Designing an antibody Fv against a Rathayibacter DUF222 protein

The target is a DUF222 domain-containing protein from Rathayibacter, and the sequence used may be just one domain of it. The site consists mostly of charged loops, with a few helical residues alongside. All structures and outcomes here are computed, so every statement about binding is a prediction from a modelled interface, not a measurement.

Target sequence: MGTIDACRLLADRVEALAASDPPPRALIRAVARDIAGIRGGFLGPLDLLSGGRNRIRGRGFAEPYDDDTRGQARHFAGVAGATLHLGGPLAHLLLRTVGGDAAGSADDRLTRRAVEWSRLLRRGRLPVGDAGEWIRREICDCG

Starting Fv: VH: QVQLQQSGAELVKPGASVKLSCKASGYIFEDANMYWVKQRPGQGLEWIGEIDPENGVTNFNEKFKSKATLTVDKSSSTAYMQLSSLTSEDSAVYYCTRGRRMGYWGQGTLVTVSA VL: DIQMTQSPASLSVSVGETVTITCRASENIGIKLAWYQQKQGKSPQLLVYAANILGDGVPSRFSGSGSGTQYSLKINSLQSEDFGSYYCQHYYSSPLTFGGGTKLEIK

The predicted pose of the binder on its target:
Amino acid sequence: MGTIDACRLLADRVEALAASDPPPRALIRAVARDIAGIRGGFLGPLDLLSGGRNRIRGRGFAEPYDDDTRGQARHFAGVAGATLHLGGPLAHLLLRTVGGDAAGSADDRLTRRAVEWSRLLRRGRLPVGDAGEWIRREICDCG
Amino acid sequence: QVQLQQSGAELVKPGASVKLSCKASGYIFEDANMYWVKQRPGQGLEWIGEIDPENGVTNFNEKFKSKATLTVDKSSSTAYMQLSSLTSEDSAVYYCTRGRRMGYWGQGTLVTVSA
Amino acid sequence: DIQMTQSPASLSVSVGETVTITCRASENIGIKLAWYQQKQGKSPQLLVYAANILGDGVPSRFSGSGSGTQYSLKINSLQSEDFGSYYCQHYYSSPLTFGGGTKLEIK
């Protein structure tokens, strides 16, 4: 399989977007737009309802987060974007119920990590300069 | 809510061809390869091949390379497998399944090859 | 091609017992191994992938283990609904191949 490592590409794109040292919410918004196609402003909720776009198709996610599709980068970025509109707990609940994330599934596990990533950034516990490396370490397949 | 709905049972004559369908829902069709698996009555499972719905690229088990043709229709989220030059050895249940570790399976299509 | 040798071919056990089914790969496949359950007249269903990760909705009495070339599926406290056939399969490289199956019968 000609392997596009979408997880590492996601991390690389996050690192690139973080290079200007943006505020955490601006980083998350840019990630959601560039990876999942979730726009800012009034268009954001519409894009979330439509499910966004899959801008990085590929694999490379660690097995607990791998649903055996090429769409997990979009899932991560889209969930992170949803936390900006809904907050972490509500975004997680919505994806578990309406979004189809079965409890204990790879999608549910990835959702939890995306909510965590967003919260750590927004609360200043994860510097934006480390946002990409966190994904490489915590989410991507190391091997 | 991933679902793979396969076409109904087929009764066909030796030497004919048959085209089986597998309609996918509950995920983005282009994001995962569709796999096809053969099971003869009372027998184990054999991988036939796979197709990438994004670009139509296929990969086959060498055993089935001249027997099976795989295609997709993106607009209907449907994968197809055509079996040619049918013999009694082709009588089996055929499954479509999504992904390399085959996490989701269709209900199967029984093909019976009878004179 | 990587061959998957599965044992035993059949096994007769009572409800409540613990069952172990083994699978050996002819080459190192790392953790790229899945286990499936097939009940009579039904499609196979994923039980375990990546050697030890339970599929969605799979009861915790199922567990997988192994790496490299040796793998096991364990069913603790067997239930009557566990009757059926079990297959291992590698997804390390093409062609994908399945073990020969284990038919689990209730004694």
């Amino acid at each position: 399989m000609g392997t596009i490592d979408a997880c590492r590409l996601l991390a690389d794109r996050v690192e690139a977007l973080a290079a200007s040292d943006p505020p955490p919410r601006a980083l998350i918004r840019a990630v959601a737009r560039d990876i999942a196609g979730i726009r800012g402003g009034f268009l954001g909720p519409l894009d979330l309802l439509s499910g966004g776009r899959n801008r990085i198709r590929g694999r490379g996610f660690a097995e607990p987060y791998d649903d055996d599709t090429r769409g997990q980068a979009r899932h991560f970025a889209g969930v992170a974007g949803a936390t900006l509109h809904l907050g972490g707990p509500l975004a997680h609940l919505l994806l578990r119920t309406v979004g189809g994330d079965a409890a204990g599934s790879a999608d549910d596990r990835l959702t939890r990590r995306a909510v965590e990533w967003s919260r750590l950034l927004r609360r200043g516990r994860l510097p934006v300069g480390d946002a990409g490396e966190w994904i490489r370490r915590e989410i991507c397949d190391c091997g | 809510q991933v679902q793979l709905q396969q076409s109904g049972a087929e009764l066909v004559k030796p030497g004919a061809s048959v085209k089986l369908s597998c309609k996918a829902s509950g995920y983005i069709f282009e994001d995962a390869n569709m796999y096809w698996v053969k099971q003869r009555p009372g027998q184990g499972l054999e991988w036939i091949g796979e197709i990438d719905p994004e670009n139509g690229v296929t990969n086959f088990n060498e055993k089935f390379k001249s027997k099976a043709t795989l295609t997709v229709d993106k607009s209907s989220s449907t994968a197809y497998m055509q079996l040619s030059s049918l013999t009694s050895e082709d009588s089996a249940v055929y499954y479509c399944t999504r992904g390399r570790r085959m996490g989701y399976w269709g209900q199967g299509t029984l093909v019976t090859v009878s004179a | 091609d990587i061959q998957m040798t599965q044992s035993p071919a059949s096994l007769s056990v009572s409800v409540g017992e613990t069952v172990t089914i083994t699978c050996r790969a002819s080459e190192n496949i790392g953790i790229k191994l899945a286990w499936y359950q097939q009940k009579q007249g039904k499609s196979p269903q994923l039980l375990v992938y990546a050697a030890n990760i339970l599929g969605d909705g799979v009861p915790s009495r199922f567990s997988g283990s192994g790496s490299g070339t040796q793998y096991s599926l364990k069913i603790n406290s067997l239930q009557s609904e566990d009757f059926g056939s079990y297959y291992c399969q590698h997804y390390y490289s093409s062609p994908l191949t399945f073990g020969g199956g284990t038919k689990l019968e209730i004694k």

Binder residues carry H: for the heavy chain or L: for the light chain, and target residues have no prefix. Numbering runs sequentially along each chain and follows no antibody scheme. In the starting model, CDR-H1 and CDR-H2 face N54, R57, R70 and R74, CDR-H3 meets the acidic stretch from E63 to D68, and the light chain reaches E63, S105 and R109. Each trial is compared with the parent sequence, the best design up to that point.

Trial 1. H:D31K and L:Y49L are made together. In CDR-H1, H:D31 hydrogen-bonds to N54 and pairs backbone to backbone with R70, while the framework residue L:Y49 hydrogen-bonds to R109. The variant is predicted to bind far worse, and the model cannot place it reliably. Lysine brings positive charge to an arginine-rich patch and leucine lacks the tyrosine hydroxyl, so either swap could be responsible. Both are dropped.

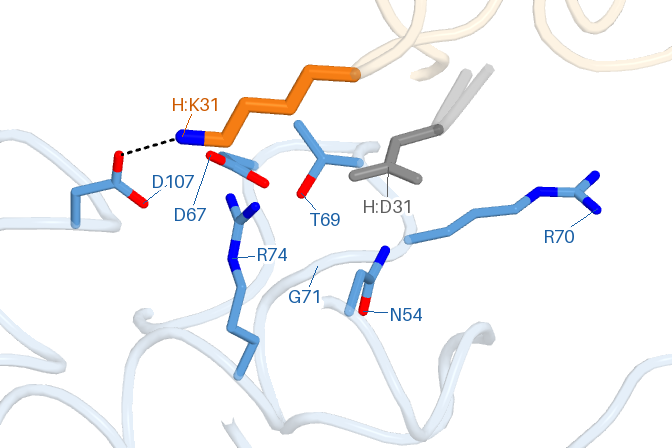
H:D31K near N54, R70 and R74, with the old side chain in gray, the new one in orange and target residues in blue. In every panel, a dashed line is a polar contact in that particular model; the text counts only contacts that most of the models share.

Trial 2. H:N33D changes a CDR-H1 amide that hydrogen-bonds to R70. This design is predicted to bind better and becomes the parent sequence. The hydrogen bond turns into a salt bridge, and H:R100 gains a salt bridge with D66. Aspartate probably helps by complementing the arginine's charge while keeping nearly the same shape.

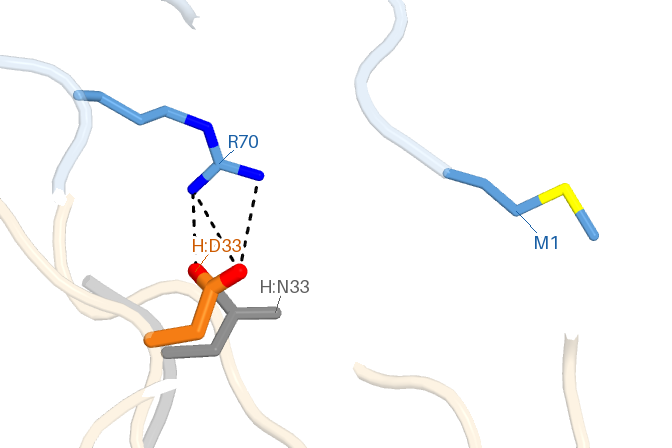
H:N33D with target residues R70 and M1.

Trial 3. L:Y91N replaces a CDR-L3 ring that rests against E63. Predicted binding is about the same, so the swap is not kept. The asparagine makes no lasting contact, and the salt bridges from H:R101 and L:K32 to E63 and from H:R100 to D66 disappear. New contacts may compensate, as L:Y49 hydrogen-bonds to E63 and H:D31 settles against T69.

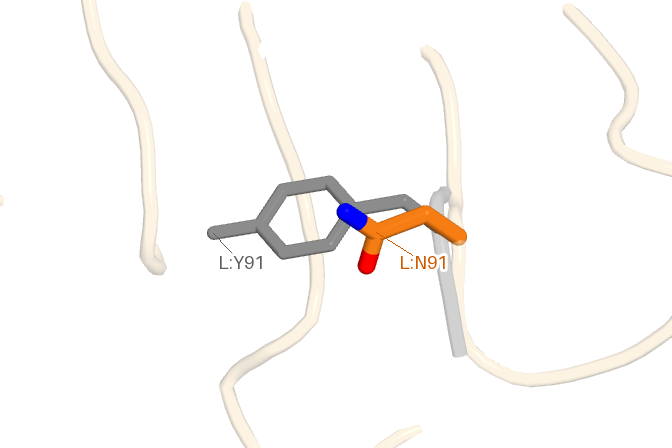
L:Y91N, with the old binder laid onto the new pose and no target residue near enough to draw.

Trial 4. H:R100P alters a CDR-H3 arginine that forms salt bridges with D66 and D68, hydrogen-bonds to D68 through its backbone, and lies against the like-charged R59. The variant is predicted to bind worse and is set aside. Proline merely leans on D68, and H:R101 trades its salt bridge with E63 for one with D68. Having no backbone NH and little flexibility, proline may be unable to support the main-chain bond to D68.

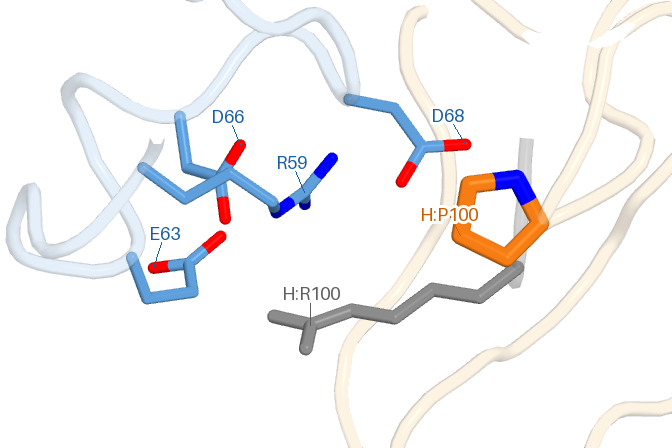
H:R100P among R59, E63, D66 and D68.

Trial 5. H:G99N adds a side chain to a CDR-H3 glycine that only grazes D68. Binding is predicted to be far worse, with no dependable bound arrangement, and the glycine stays. The loop may have no room for a side chain here, or may need backbone angles that glycine adopts most easily.

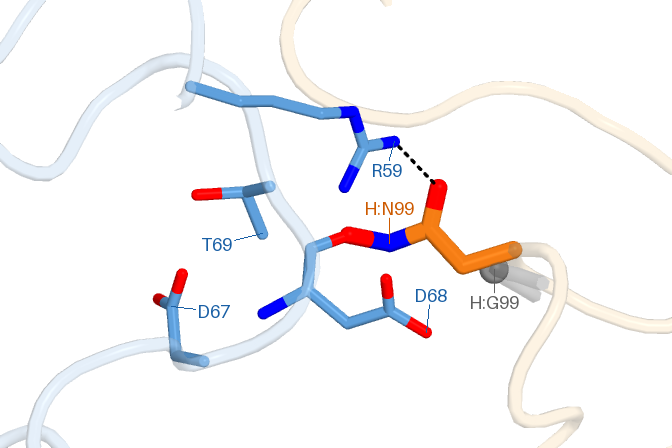
H:G99N near R59, D67, D68 and T69.

Trial 6. H:I28V shortens a CDR-H1 residue that brushes R74, and L:S93N changes a CDR-L3 residue with no regular target contact. The prediction is essentially unchanged, and neither swap is carried forward. Neither new side chain engages the target consistently, which suggests that both positions are peripheral.

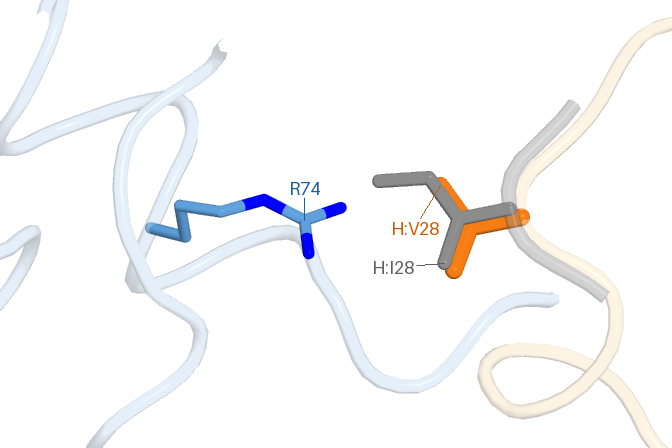
H:I28V beside R74.

Trial 7. H:R100K puts lysine in place of the arginine that bridges to D66 and D68. It is predicted to bind about as well as the parent sequence, which is retained. Lysine still sits near R59 and keeps the backbone hydrogen bond to D68, but makes neither salt bridge. Taken with the proline result, this suggests that the main chain matters more here than those ion pairs.

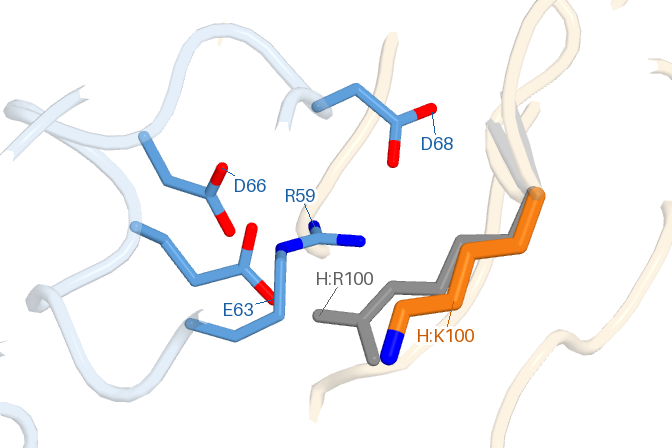
H:R100K among R59, E63, D66 and D68.

Trial 8. H:G99E places glutamate at the glycine that skims D68. This variant is predicted to bind far worse, gives no trustworthy pose and is discarded. Repulsion from D68 could contribute, but neutral asparagine also fares badly, so crowding or backbone strain explains the pair more simply.

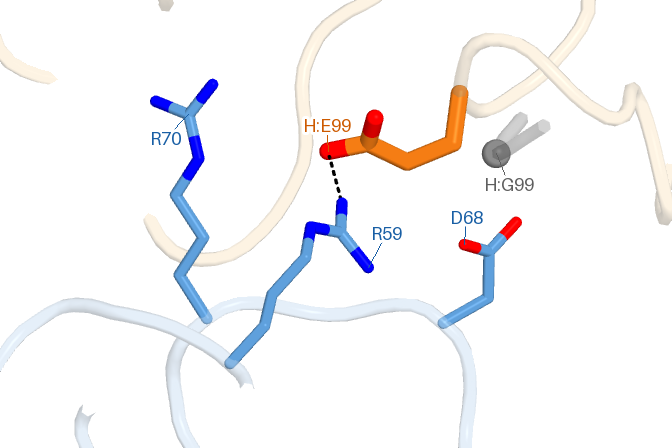
H:G99E near R59, D68 and R70.

Trial 9. H:R98Q changes the CDR-H3 arginine that hydrogen-bonds to the backbone of D67. The model predicts worse binding, so arginine remains. Glutamine loses that bond and makes only a glancing contact with D68. It probably lacks the reach, as well as the positive charge that suits this acidic loop.

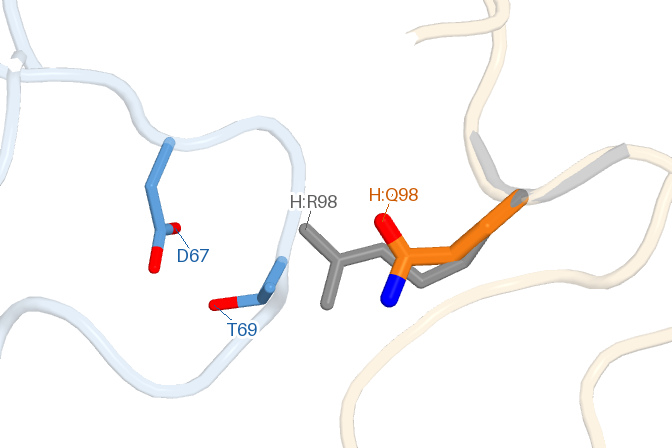
H:R98Q with D67 and T69.

Trial 10. L:I53F introduces a ring at a CDR-L2 position lying against E63 and P64. Predicted binding holds level, and the swap is not adopted. Phenylalanine covers the same residues. H:R100 loses its salt bridge with D66, while both it and H:R101 are relieved of their closeness to R59, effects that may offset each other. The extra bulk brings no evident benefit.

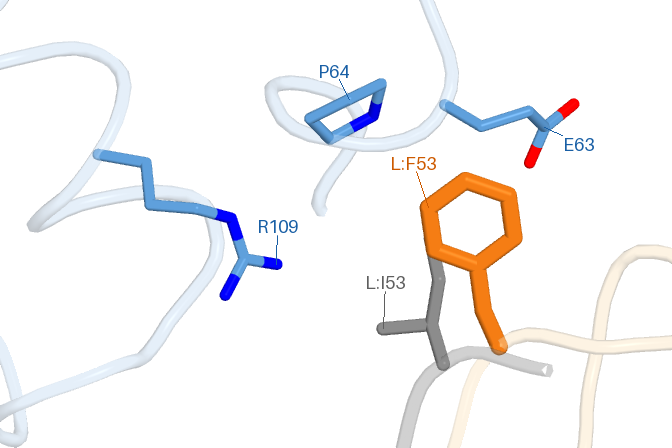
L:I53F with E63, P64 and R109.

Trial 11. L:Y91R puts a positive charge in place of the tyrosine resting on E63. The design is predicted to bind worse and is dropped. Arginine forms no stable contact with the target, and the salt bridges from L:K32 to E63 and from H:R100 to D66 are lost. Asparagine loses those too without a penalty, so they cannot be the whole explanation. Another cation may be awkward near L:K32 and the CDR-H3 arginines.

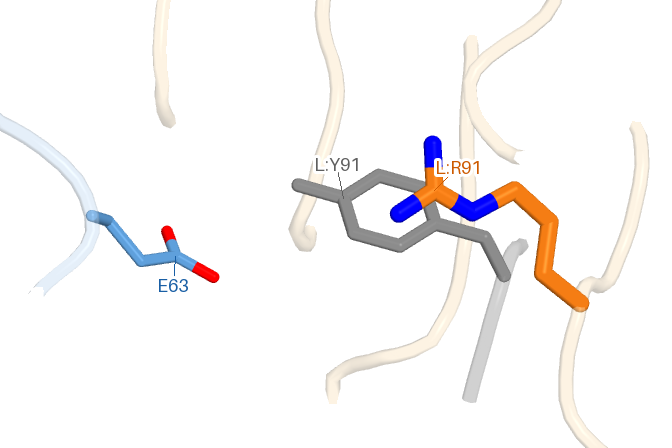
L:Y91R and target residue E63.

Trial 12. H:D52Y replaces a CDR-H2 aspartate that forms salt bridges with R57 and R70. The result is predicted to bind better, making it the new parent sequence. Tyrosine lies against R70, and H:D31 picks up a salt bridge with R57. Aromatic rings pack well against arginine, and with nearby aspartates able to supply the charge, added contact surface may be worth more here than another carboxylate.

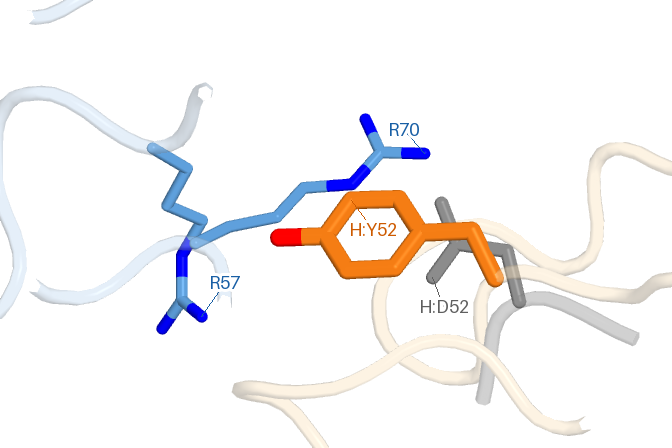
H:D52Y with R57 and R70.

Trial 13. L:A50G removes a CDR-L2 methyl group that sits against E63, and L:S93N again changes the serine that has no regular target contact. Together they are predicted to bind better, and both enter the parent sequence. The glycine only skims E63, but L:I31 now rests against that glutamate and H:Y52 gains a hydrogen bond to R57. L:N93 still has no steady partner. The lost methyl may let the Fv settle differently, although neither swap is tested alone and the credit cannot be assigned.

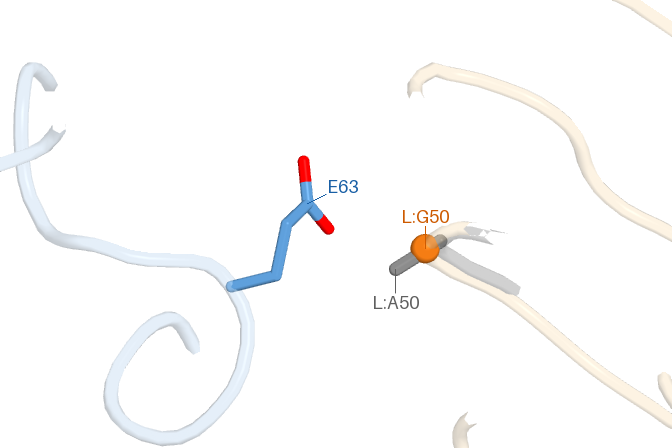
L:A50G beside E63.

Trial 14. H:M102S puts a small polar residue in place of a CDR-H3 methionine in marginal contact with D68. Better binding is predicted, and the swap is carried forward. Serine touches D68 just as lightly, and H:R100 loses a salt bridge it had formed with E63. The contacts do not explain the gain, though an effect on loop shape is possible.

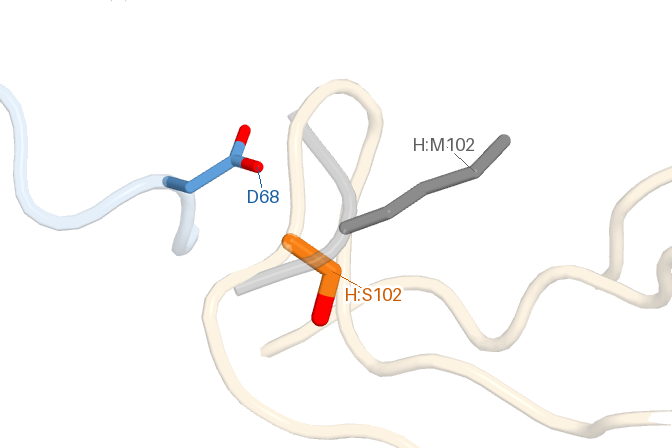
H:M102S beside D68.

Trial 15. H:R98Y tries an aromatic ring at the arginine bonded to the D67 backbone. It is predicted to bind worse, and the parent sequence stands. Tyrosine makes only faint contact with D67, D68 and T69. Like glutamine, it gives up both the hydrogen bond and the charge, which points to a need for arginine's chemistry more than for bulk.

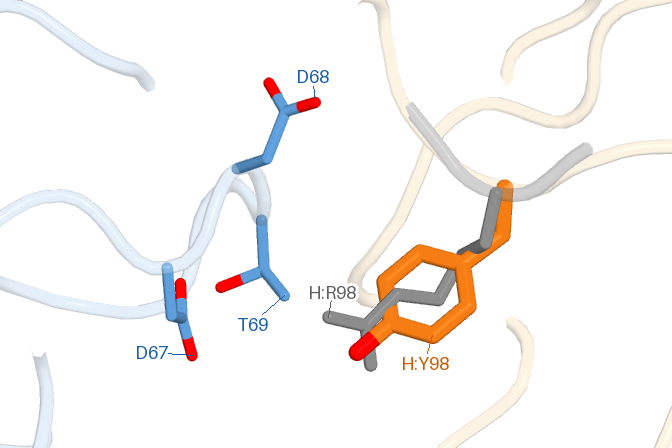
H:R98Y with D67, D68 and T69.

The best design overall is the one from trial 14, carrying H:N33D, H:D52Y, H:M102S, L:A50G and L:S93N. It is predicted to bind far better than the starting Fv, and its interface is modelled with confidence.

Final Fv: VH: QVQLQQSGAELVKPGASVKLSCKASGYIFEDADMYWVKQRPGQGLEWIGEIYPENGVTNFNEKFKSKATLTVDKSSSTAYMQLSSLTSEDSAVYYCTRGRRSGYWGQGTLVTVSA VL: DIQMTQSPASLSVSVGETVTITCRASENIGIKLAWYQQKQGKSPQLLVYGANILGDGVPSRFSGSGSGTQYSLKINSLQSEDFGSYYCQHYYNSPLTFGGGTKLEIK

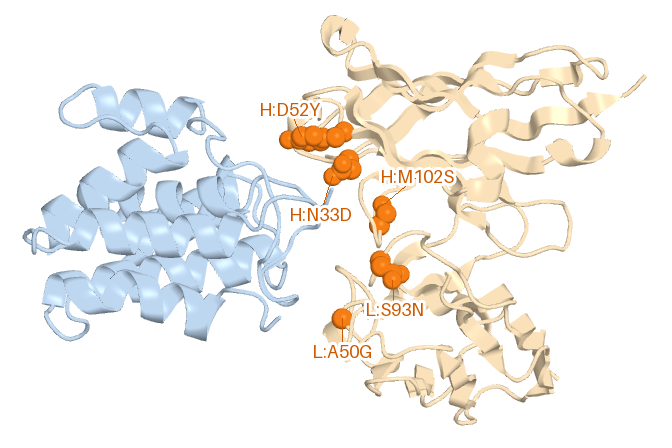
The final complex, with the target in pale blue, the binder in pale orange and side chains that differ from the start as orange spheres.

The predictions favor a binder that matches the site's basic and acidic patches separately. The basic patch suits acids and an aromatic ring: H:D31 pairs with R57 and R74, H:D33 pairs with R59 and R70, and H:Y52 lies against R70 while hydrogen-bonding to R57. The acidic loop suits a basic CDR-H3, with H:R98 reaching the D67 backbone, arginine or lysine at H:100 keeping a main-chain bond to D68, and H:R101 bridging to E63 and D66. Glycine is preferred at H:99, and serine over methionine at H:102. In the light chain, L:I31, L:K32, L:I53 and L:Y91 surround E63 and L:Y49 bonds to R109, while L:G50 and L:N93 are supported only as a pair.

The predictions argue against a side chain at H:99, proline at H:100, neutral replacements for H:R98, arginine at L:91, and the combination of H:D31K with L:Y49L. Charge complementarity is a useful guide on this target, but only where the side chain can reach its partner and the loop can accommodate it.